# Antibody Fv variants against a Staphylococcus YlbF family regulator

Target, the YlbF family regulator or possibly one domain of it: MYDKAEIIAKAQALSDQIKALETVKEYQKVEQQIHRNHHIDAWMADLKQRQKQSVNLQNYGKMEAFKRSEAEIAEIQQKINALPIVTEFRDAQADANDLLQMMINTMADQLNAAHHKQ

Starting Fv, numbered sequentially along each chain: VH: EVQLVESGGGLVQPGGSLRLSCVASGLNLDHYSMSWVRQAPGKGLEWVSAIEPFFDFIYYSDSVKGRFTISRDSSMNTLYLQMDSLRVEDTAVYFCARNRLRRASPTGGFVYFIDYWGQGTLVTVSS VL: QSVVTQPPSVSAAPGQKVTISCSGGSFGSVNVVVSWYQQLPGTAPKLLIYDNNKRPSGIPDRFSGSKSGTSATLDITGLQTGDEADYYCGTSKTGTMNTVFGGGTKLTVL

Predicted complex (target, then binder):
């Protein structure tokens, strides 16, 4: 009976570690697929260039050009966000962050429980 | 352990500039959306700006758009807020905050919430 | 004008229950999600509730959240003097990064 409880607890900890590794690998795989997409890569490079230019326009007080630059930036963001692979990336990102935080919380709870039983 | 430490606050005259820094430890800024949130003395919380990881999408509240610039330096694991053309209304404690990404519902789109806050740095804009 | 409204203050005795409301916008929409933040005097805010009703690790179950078509609520039971703080709801909508905070509610424990 009590050996069963210890075996279950250790199996759960191992299962959590395996899930975390698989979830992180899935995130990394989708990240690499995005980088290999020529259109996304080109749009991200264009976006970074426009963000730098937008800062320059702001710094030099060119407010009409700044407003147009910001509208163009938003248009590129919309194109990227409309892609199904980007939705898949955001799912993988959320899953990875949630699982890792859950593992941290579980380890903290187990450590606190061990202290209290003493 | 996650730590967010803001610095760069101080006293500045209207029309002046300041740059705030937020040094992160225990997390990689390249993996999280980050926000600046401010709180005027005796007032409530106001979201100011955010930057997404990976794509580097940048967002500003209307109250600061055109005057403030958010950025990050991956090599220093540091978030910045460049504040130009400061006004008395910008007087506040400025918090660096980590956002988490979640689905709004099992079939919904994505939302963000703040799961960790720095201690804040005070900016006072006064003659 | 503010889209999100909270009562400016609430109070109750130790051991009692208090409910703090957060109203405005389209709270019935599945595209709107609510979080709650506690700010103790002189400190930074702390996440109390996310995803409308979920507690992060370390938050006791006497704090609970809910959302309906017209409002979101934070319930605090078994009030303690250490609960005296400002409480903010934060609303998030899909497709945006910004958080719209309520005006805050000061909780006084008498």
């Amino acid at each position: 009976m009590y050996d069963k409880a210890e075996i279950i607890a250790k199996a759960q900890a191992l299962s959590d570690q395996i899930k975390a590794l698989e979830t992180v690998k899935e995130y990394q795989k989708v990240e690499q697929q995005i980088h290999r997409n020529h259109h996304i890569d080109a749009w991200m490079a264009d976006l970074k260039q426009r963000q730098k230019q937008s800062v320059n326009l702001q710094n030099y007080g060119k407010m009409e050009a700044f407003k147009r630059s910001e509208a163009e930036i938003a248009e590129i963001q919309q194109k990227i966000n409309a892609l199904p692979i980007v939705t898949e990336f955001r799912d993988a990102q959320a899953d990875a962050n949630d699982l890792l935080q859950m593992m941290i919380n579980t380890m903290a709870d187990q450590l606190n429980a061990a202290h209290h039983k003493q | 352990e996650v730590q967010l430490v803001e610095s760069g606050g101080g006293l500045v005259q209207p029309g002046g500039s300041l740059r705030l820094s937020c040094v992160a430890s225990g997390l990689n800024l390249d993996h999280y959306s980050m926000s600046w949130v401010r709180q005027a003395p005796g007032k409530g919380l106001e979201w100011v700006s955010a930057i997404e990881p990976f794509f580097d999408f940048i967002y500003y509240s209307d109250s600061v758009k055109g005057r403030f610039t958010i950025s990050r330096d991956s090599s220093m694991n540091t978030l910045y807020l460049q504040m130009d053309s400061l006004r008395v209304e910008d007087t506040a404690v400025y918090f660096c905050a980590r956002n988490r990404l979640r689905r709004a519902s099992p079939t919904g789109g994505f939302v963000y919430f703040i799961d960790y806050w720095g201690q804040g740095t005070l900016v006072t804009v006064s003659s | 004008q503010s889209v999100v409204t909270q009562p400016p203050s609430v109070s109750a005795a130790p051991g009692q229950k208090v409910t703090i409301s957060c109203s405005g916008g389209s709270f019935g929409s599945v595209n709107v999600v609510v979080s709650w933040y506690q700010q103790l005097p002189g400190t930074a805010p702390k996440l109390l509730i996310y995803d409308n009703n979920k507690r992060p690790s370390g938050i006791p179950d006497r704090f609970s959240g809910s959302k309906s078509g017209t409002s979101a609520t934070l319930d605090i039971t078994g009030l303690q003097t250490g609960d005296e703080a400002d409480y903010y709801c934060g609303t998030s909508k899909t497709g945006t990064m910004n958080t719209v905070f309520g005006g805050g509610t000061k909780l006084t424990v008498l």

All structures and outcomes here came from computational prediction rather than measurement, and real binding may differ.

## Heavy F54->L, F57->M, R100->W and F110->K

Heavy F54 lay against target E31, I34, H35, M44 and F89, and heavy F57 against L47, Q77, I80 and N81. Heavy R100 paired with target D98, while heavy F110 covered T87, R90 and D91. The variant ranked lower than the starting baseline. Heavy L54 kept only I34 and F89, M57 exchanged L47 for M44, and W100 rested on N97 and Q101. Heavy K110 formed a salt bridge with target D91, which apparently could not offset the lost aromatic packing.

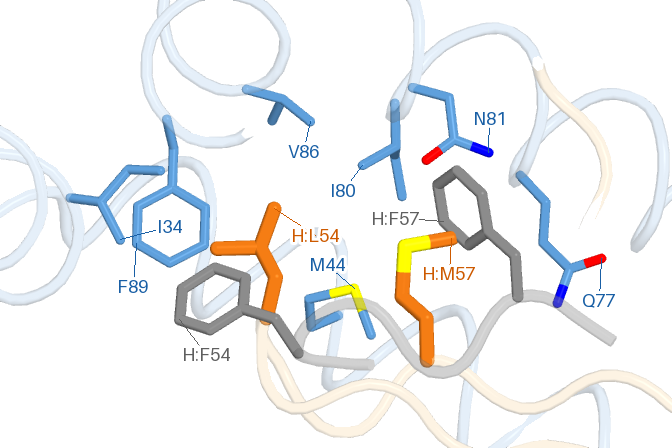
Heavy F57->M and F54->L near target I34, M44, I80 and F89, with old side chains gray, new ones orange and target residues blue. Throughout, dashed lines are the polar contacts of just the one model drawn; only those that persist from model to model count as bonds in the text.

## Heavy F55->S, D56->T and R100->I; light S57->V

Heavy F55 sat among target I34, M44, I80, V86, F89 and R90. Heavy D56 made a backbone hydrogen bond to Q51, heavy R100 paired with D98, and light S57 touched N105. This variant ranked far lower and had no reliable placement. Serine could hardly fill the hydrophobic site of heavy F55, a plausible but unisolated cause.

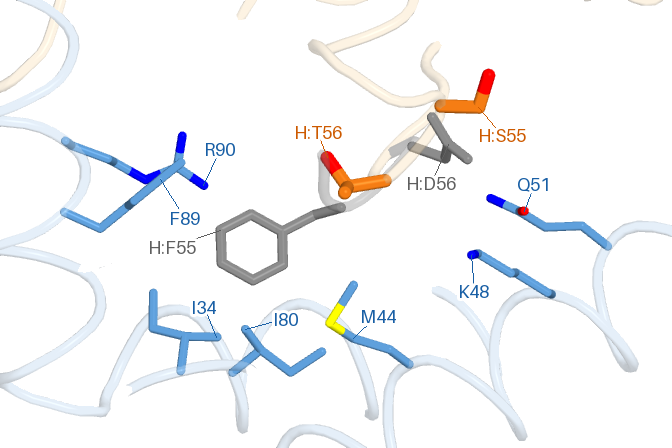
Heavy F55->S and D56->T, laid onto the baseline pose, near target I34, M44, Q51 and F89.

## Heavy F54->T, F57->V and Y112->F

Heavy F54 and F57 contacted the target around I34 and L47, respectively, and heavy Y112 hydrogen-bonded to R90. The ranking fell far below the baseline, with no dependable pose. The changes removed two rings and the tyrosine hydroxyl, probably weakening both packing and polar contact.

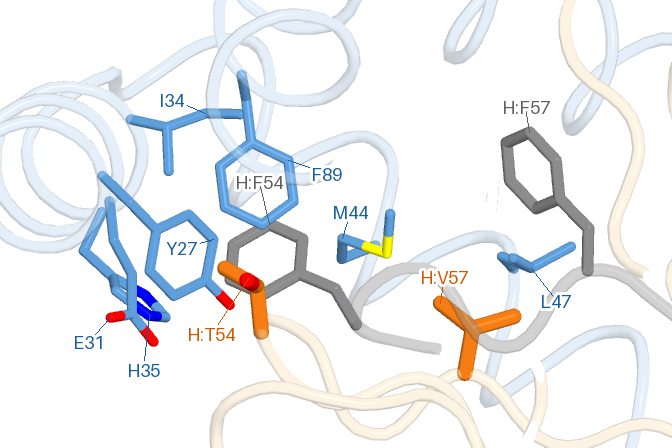
Heavy F54->T and F57->V near target I34, M44, L47 and F89.

## Heavy F54->I, F55->W, D56->T and L101->R

Heavy F54 and F55 shared target I34, M44 and F89, heavy D56 bonded to Q51, and heavy L101 lay on R90 and A94. The variant ranked much lower, and its position was uncertain. Tryptophan may have crowded the hydrophobic site, or the new arginine may have been repelled by target R90.

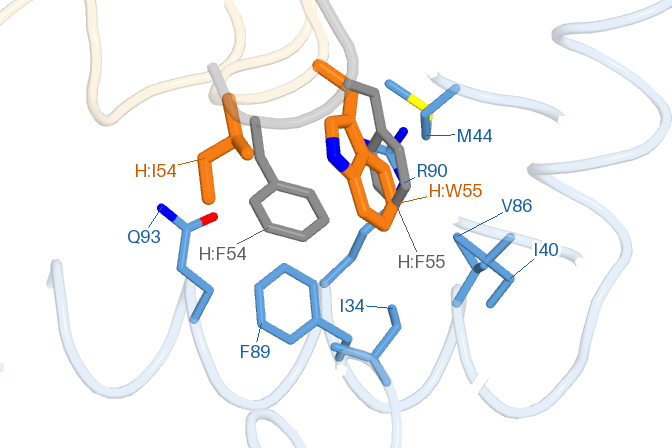
Heavy F55->W and F54->I near target I34, M44, V86 and F89.

## Heavy F54->R, F57->L, L101->D and R103->N

Besides the packing of heavy F54, F57 and L101, these changes affected the salt bridge from heavy R103 to target D91. A far lower ranking followed, without a credible complex. Placing charges where nonpolar side chains had packed was a likely cost.

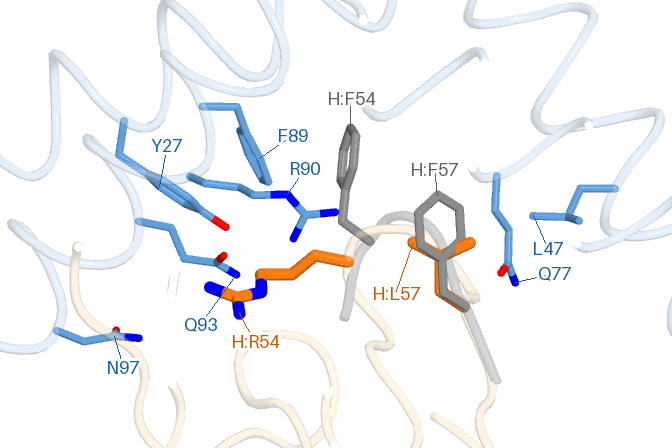
Heavy F54->R and F57->L, laid onto the baseline pose, near target Y27, L47, Q77 and F89.

## Heavy F54->Y, F55->I and I58->Y

Heavy F54 and F55 met the target around I34 and F89, whereas heavy I58 only grazed Q51 and Q77. This combination ranked far lower and could not be placed reliably. Isoleucine may have fitted poorly in place of the flat heavy F55 ring, though the changes were not separated.

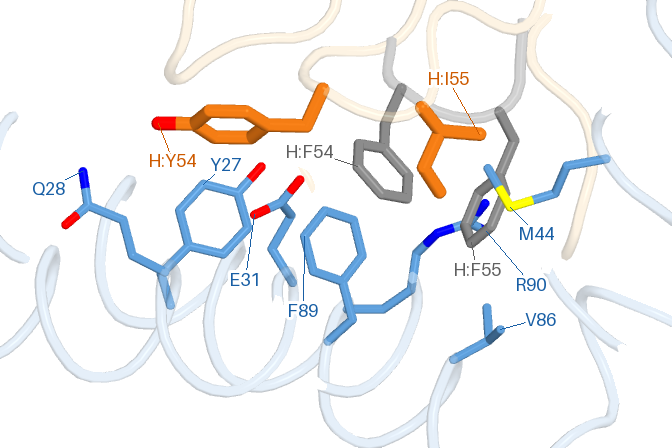
Heavy F55->I and F54->Y near target E31, M44, V86 and F89.

## Heavy N28->L, H31->R and F54->Y; light G95->N

Heavy N28 and light G95 had no stable contacts. Heavy H31 brushed target Y27, Q93 and N97, and heavy F54 packed around I34 and F89. The variant ranked higher and became the baseline. Heavy L28 reached target L100 and I104, heavy R31 made a backbone hydrogen bond to N97, and heavy Y54 retained E31, I34 and F89. Light N95 met N81, while heavy G26 and Y32 gained hydrogen bonds to Q101. The wider CDR-H1 footprint, including leucine on a nonpolar patch, probably helped.

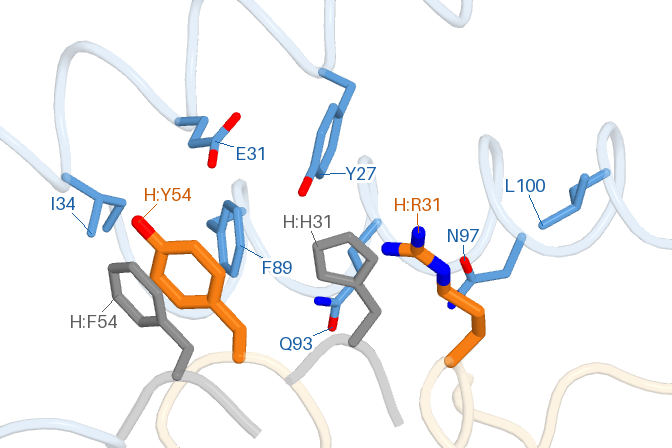
Heavy F54->Y and H31->R near target E31, I34, F89 and N97.

## Heavy R31->T, P53->Y, F57->V and G109->Y

Heavy R31 bonded to target N97, and heavy F57 spanned M44, L47, Q77, I80 and N81. Heavy P53 and G109 skimmed Q93 and T87, respectively. The result ranked far lower. Heavy T31 kept the backbone bond, Y53 hydrogen-bonded to target Y27, and Y109 found no lasting partner. Heavy V57 retained only L47, suggesting that valine was too short for this site.

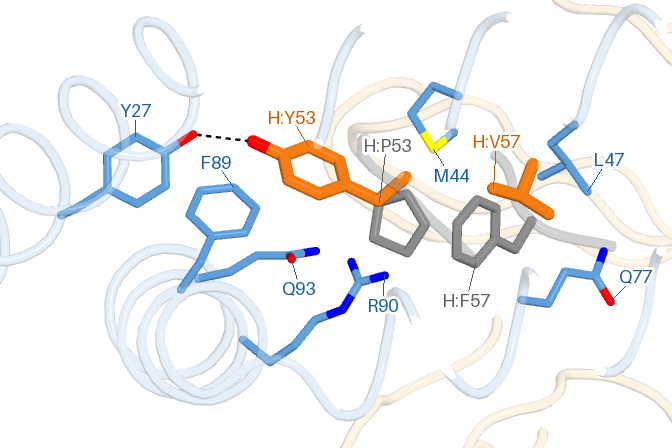
Heavy F57->V and P53->Y near target Y27, M44, L47 and Q93.

## Heavy F57->Q, I58->L and R100->K

Heavy F57 covered target M44, L47 and I80, heavy I58 lightly touched Q77, and heavy R100 paired with D98. The variant ranked lower. Heavy K100 preserved the salt bridge, and L58 made a backbone bond to target Q77. Heavy Q57 hydrogen-bonded to N81 but lost the nonpolar contacts, probably an unfavorable exchange.

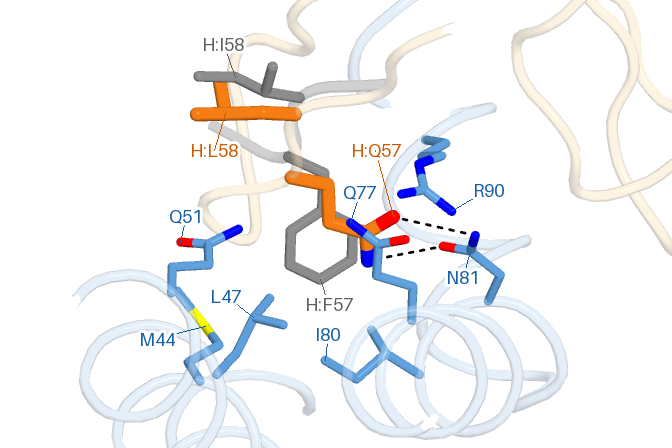
Heavy F57->Q and I58->L near target M44, L47, Q77 and N81.

## Heavy Y59->F and R100->K

Heavy Y59 hydrogen-bonded to target N81, and heavy R100 paired with D98. The ranking was essentially unchanged, and the baseline was kept. Heavy F59 leaned on Q77 instead, and K100 maintained the salt bridge. Lysine thus seemed tolerated, pointing to heavy positions 57 and 58 in the preceding variant.

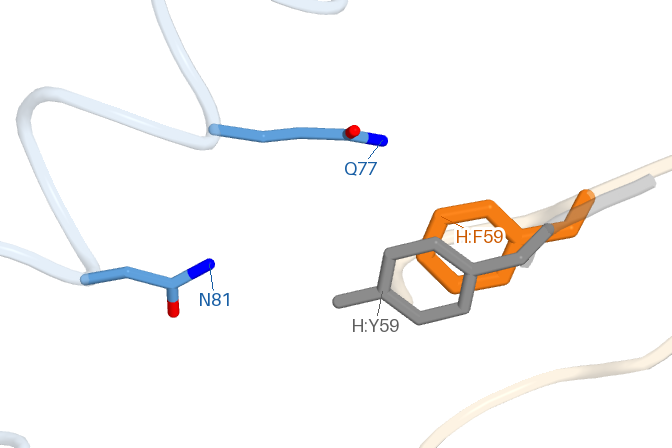
Heavy Y59->F near target Q77 and N81.

## Heavy Y32->K and Y54->F

Heavy Y32 hydrogen-bonded to target Q101 and the N97 backbone, while heavy Y54 touched E31, I34 and F89. Together the changes ranked far lower. Heavy K32 merely rested on N97, F54 lost I34, and heavy L28 lost L100. Either change could have disturbed how the loops sat.

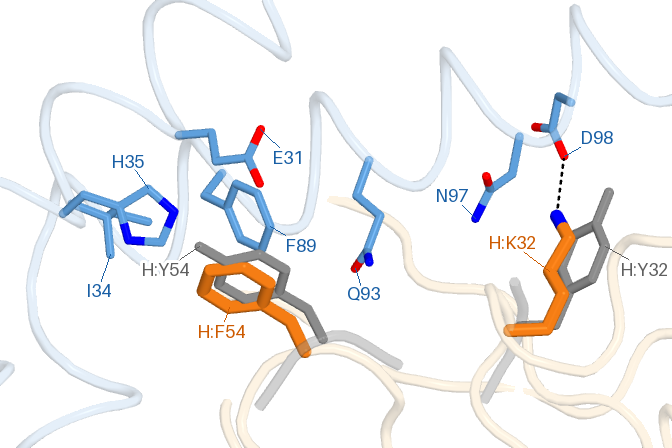
Heavy Y54->F and Y32->K near target E31, I34, F89 and N97.

## Heavy R31->T, Y32->V and R100->I

Heavy R31 and Y32 bonded to target N97, Y32 also to Q101, and heavy R100 to D98. This variant ranked about level and was not adopted. Heavy T31 kept the backbone bond and touched L100, while V32 and I100 made only marginal contact. Neither the tyrosine's hydrogen bonds nor the salt bridge appeared essential, so losing those hydrogen bonds hardly explained the preceding drop.

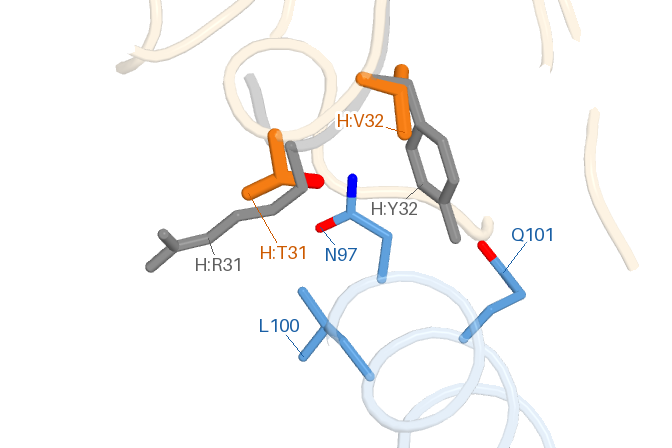
Heavy R31->T and Y32->V near target N97, L100 and Q101.

## Heavy L101->T and R103->I

In CDR-H3, heavy L101 lay on target R90 and A94, and heavy R103 formed a salt bridge with D91. The pair ranked higher and was carried forward. Heavy T101 only grazed R90 and A94, while I103 packed against D91. These reduced interactions did not explain the gain, although less positive charge near target R90 may have helped.

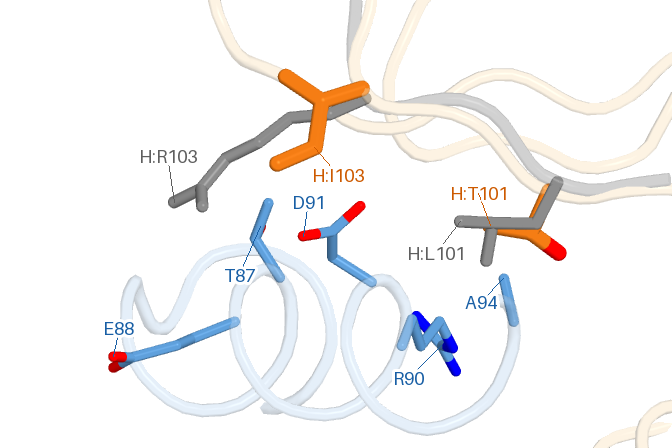
Heavy R103->I and L101->T near target R90, D91 and A94.

## Heavy L27->N, R31->V and G109->K; light N95->Y

Heavy R31 contacted target N97 and L100. Heavy L27 had slight contact with Q101, heavy G109 with T87, and light N95 with N81 and T87. The variant ranked much lower. Heavy N27 and K109 found no stable partners, V31 moved its backbone bond to Q93, and light Y95 covered Q78 and N81. Heavy G26 and Y32 lost their bonds to Q101, suggesting that CDR-H1 had shifted.

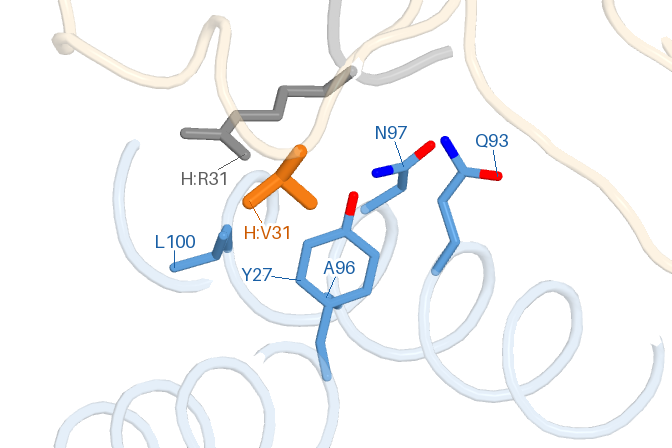
Heavy R31->V near target Q93, N97 and L100.

## Heavy F55->M and R100->Y

Heavy F55 nestled among target I34, M44, V86 and F89, and heavy R100 paired with D98. The outcome was a far lower ranking. Heavy Y100 touched A94 and hydrogen-bonded to D98, but M55 reached only I80 and V86. Since the salt bridge had seemed dispensable, incomplete filling of the hydrophobic site was the likelier cause.

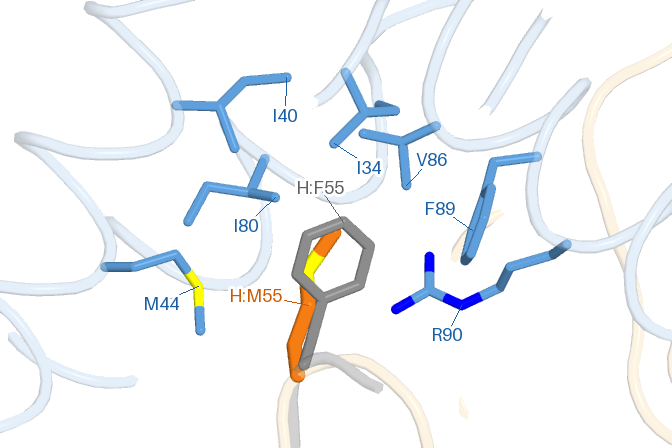
Heavy F55->M near target I34, M44, I80, V86 and F89.

## Heavy Y54->R, R98->Y and F110->Y

Heavy Y54 lay on target E31, I34 and F89, heavy R98 brushed Q101, and heavy F110 covered N81, T87 and R90. The variant ranked far lower, with no trustworthy pose. Arginine probably suited I34 and F89 poorly despite the nearby E31, though the other changes may have contributed.

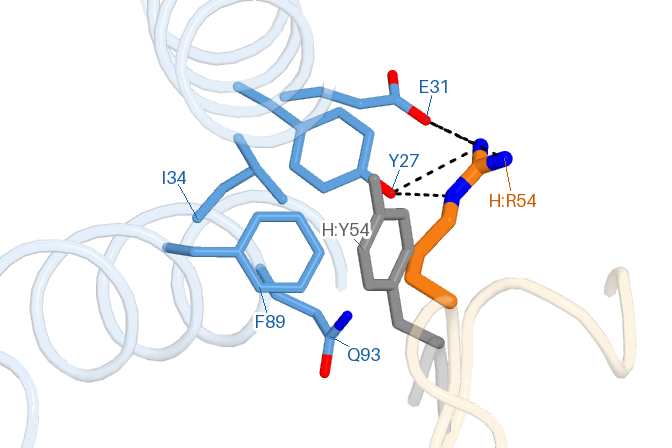
Heavy Y54->R near target E31, I34 and F89.

## Heavy S33->A, N99->D and R100->D

Heavy S33 and N99 had no persistent target contacts, while heavy R100 paired with D98. This variant ranked higher and replaced the baseline. Heavy A33 and D99 remained out of contact, and D100 sat near the like-charged target D98, so direct contacts did not explain the gain. Elsewhere, heavy E52 gained a hydrogen bond to N81, P53 a backbone bond to R90, and F55 contact with I40, while Y112 lost its bond to R90. The loops may have settled differently.

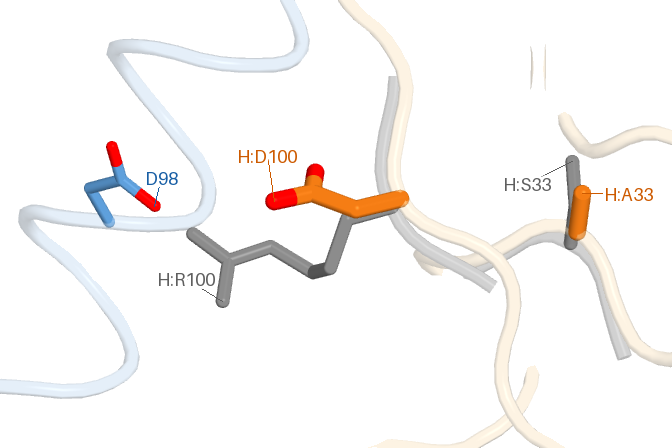
Heavy R100->D and S33->A, with target D98.

## The resulting design and the target's preferences

The last variant was the best overall, ranking far higher than the start with a confidently predicted interface. It carried heavy N28->L, H31->R, S33->A, F54->Y, N99->D, R100->D, L101->T and R103->I, plus light G95->N.

Final sequence: VH: EVQLVESGGGLVQPGGSLRLSCVASGLLLDRYAMSWVRQAPGKGLEWVSAIEPYFDFIYYSDSVKGRFTISRDSSMNTLYLQMDSLRVEDTAVYFCARDDTRIASPTGGFVYFIDYWGQGTLVTVSS VL: QSVVTQPPSVSAAPGQKVTISCSGGSFGSVNVVVSWYQQLPGTAPKLLIYDNNKRPSGIPDRFSGSKSGTSATLDITGLQTGDEADYYCGTSKTNTMNTVFGGGTKLTVL

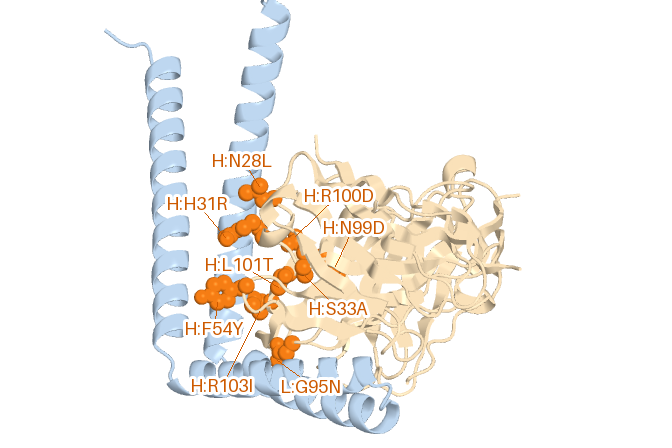
The whole final complex, with the target pale blue, the binder pale orange and side chains that differ from the start as orange spheres.

The predictions favored an aromatic CDR-H2 against the target's helices: heavy Y54 at E31 and F89, heavy F55 among I34, I40, M44, I80 and V86, and heavy F57 across M44, L47, Q77, I80 and N81. Around this core, the favored design placed a nonpolar heavy L28 on target L100 and I104, with hydrogen bonds from CDR-H1 to N97 and Q101. Acidic heavy E52 and aromatic heavy F110 met target R90, and polar light N95 met N81.

Salt bridges from heavy positions 100 and 103 to target D98 and D91 appeared unnecessary. Although no change was tested alone, the predictions argued against replacing heavy F55 or F57, or putting a nonaromatic residue at heavy position 54, since every such variant ranked lower.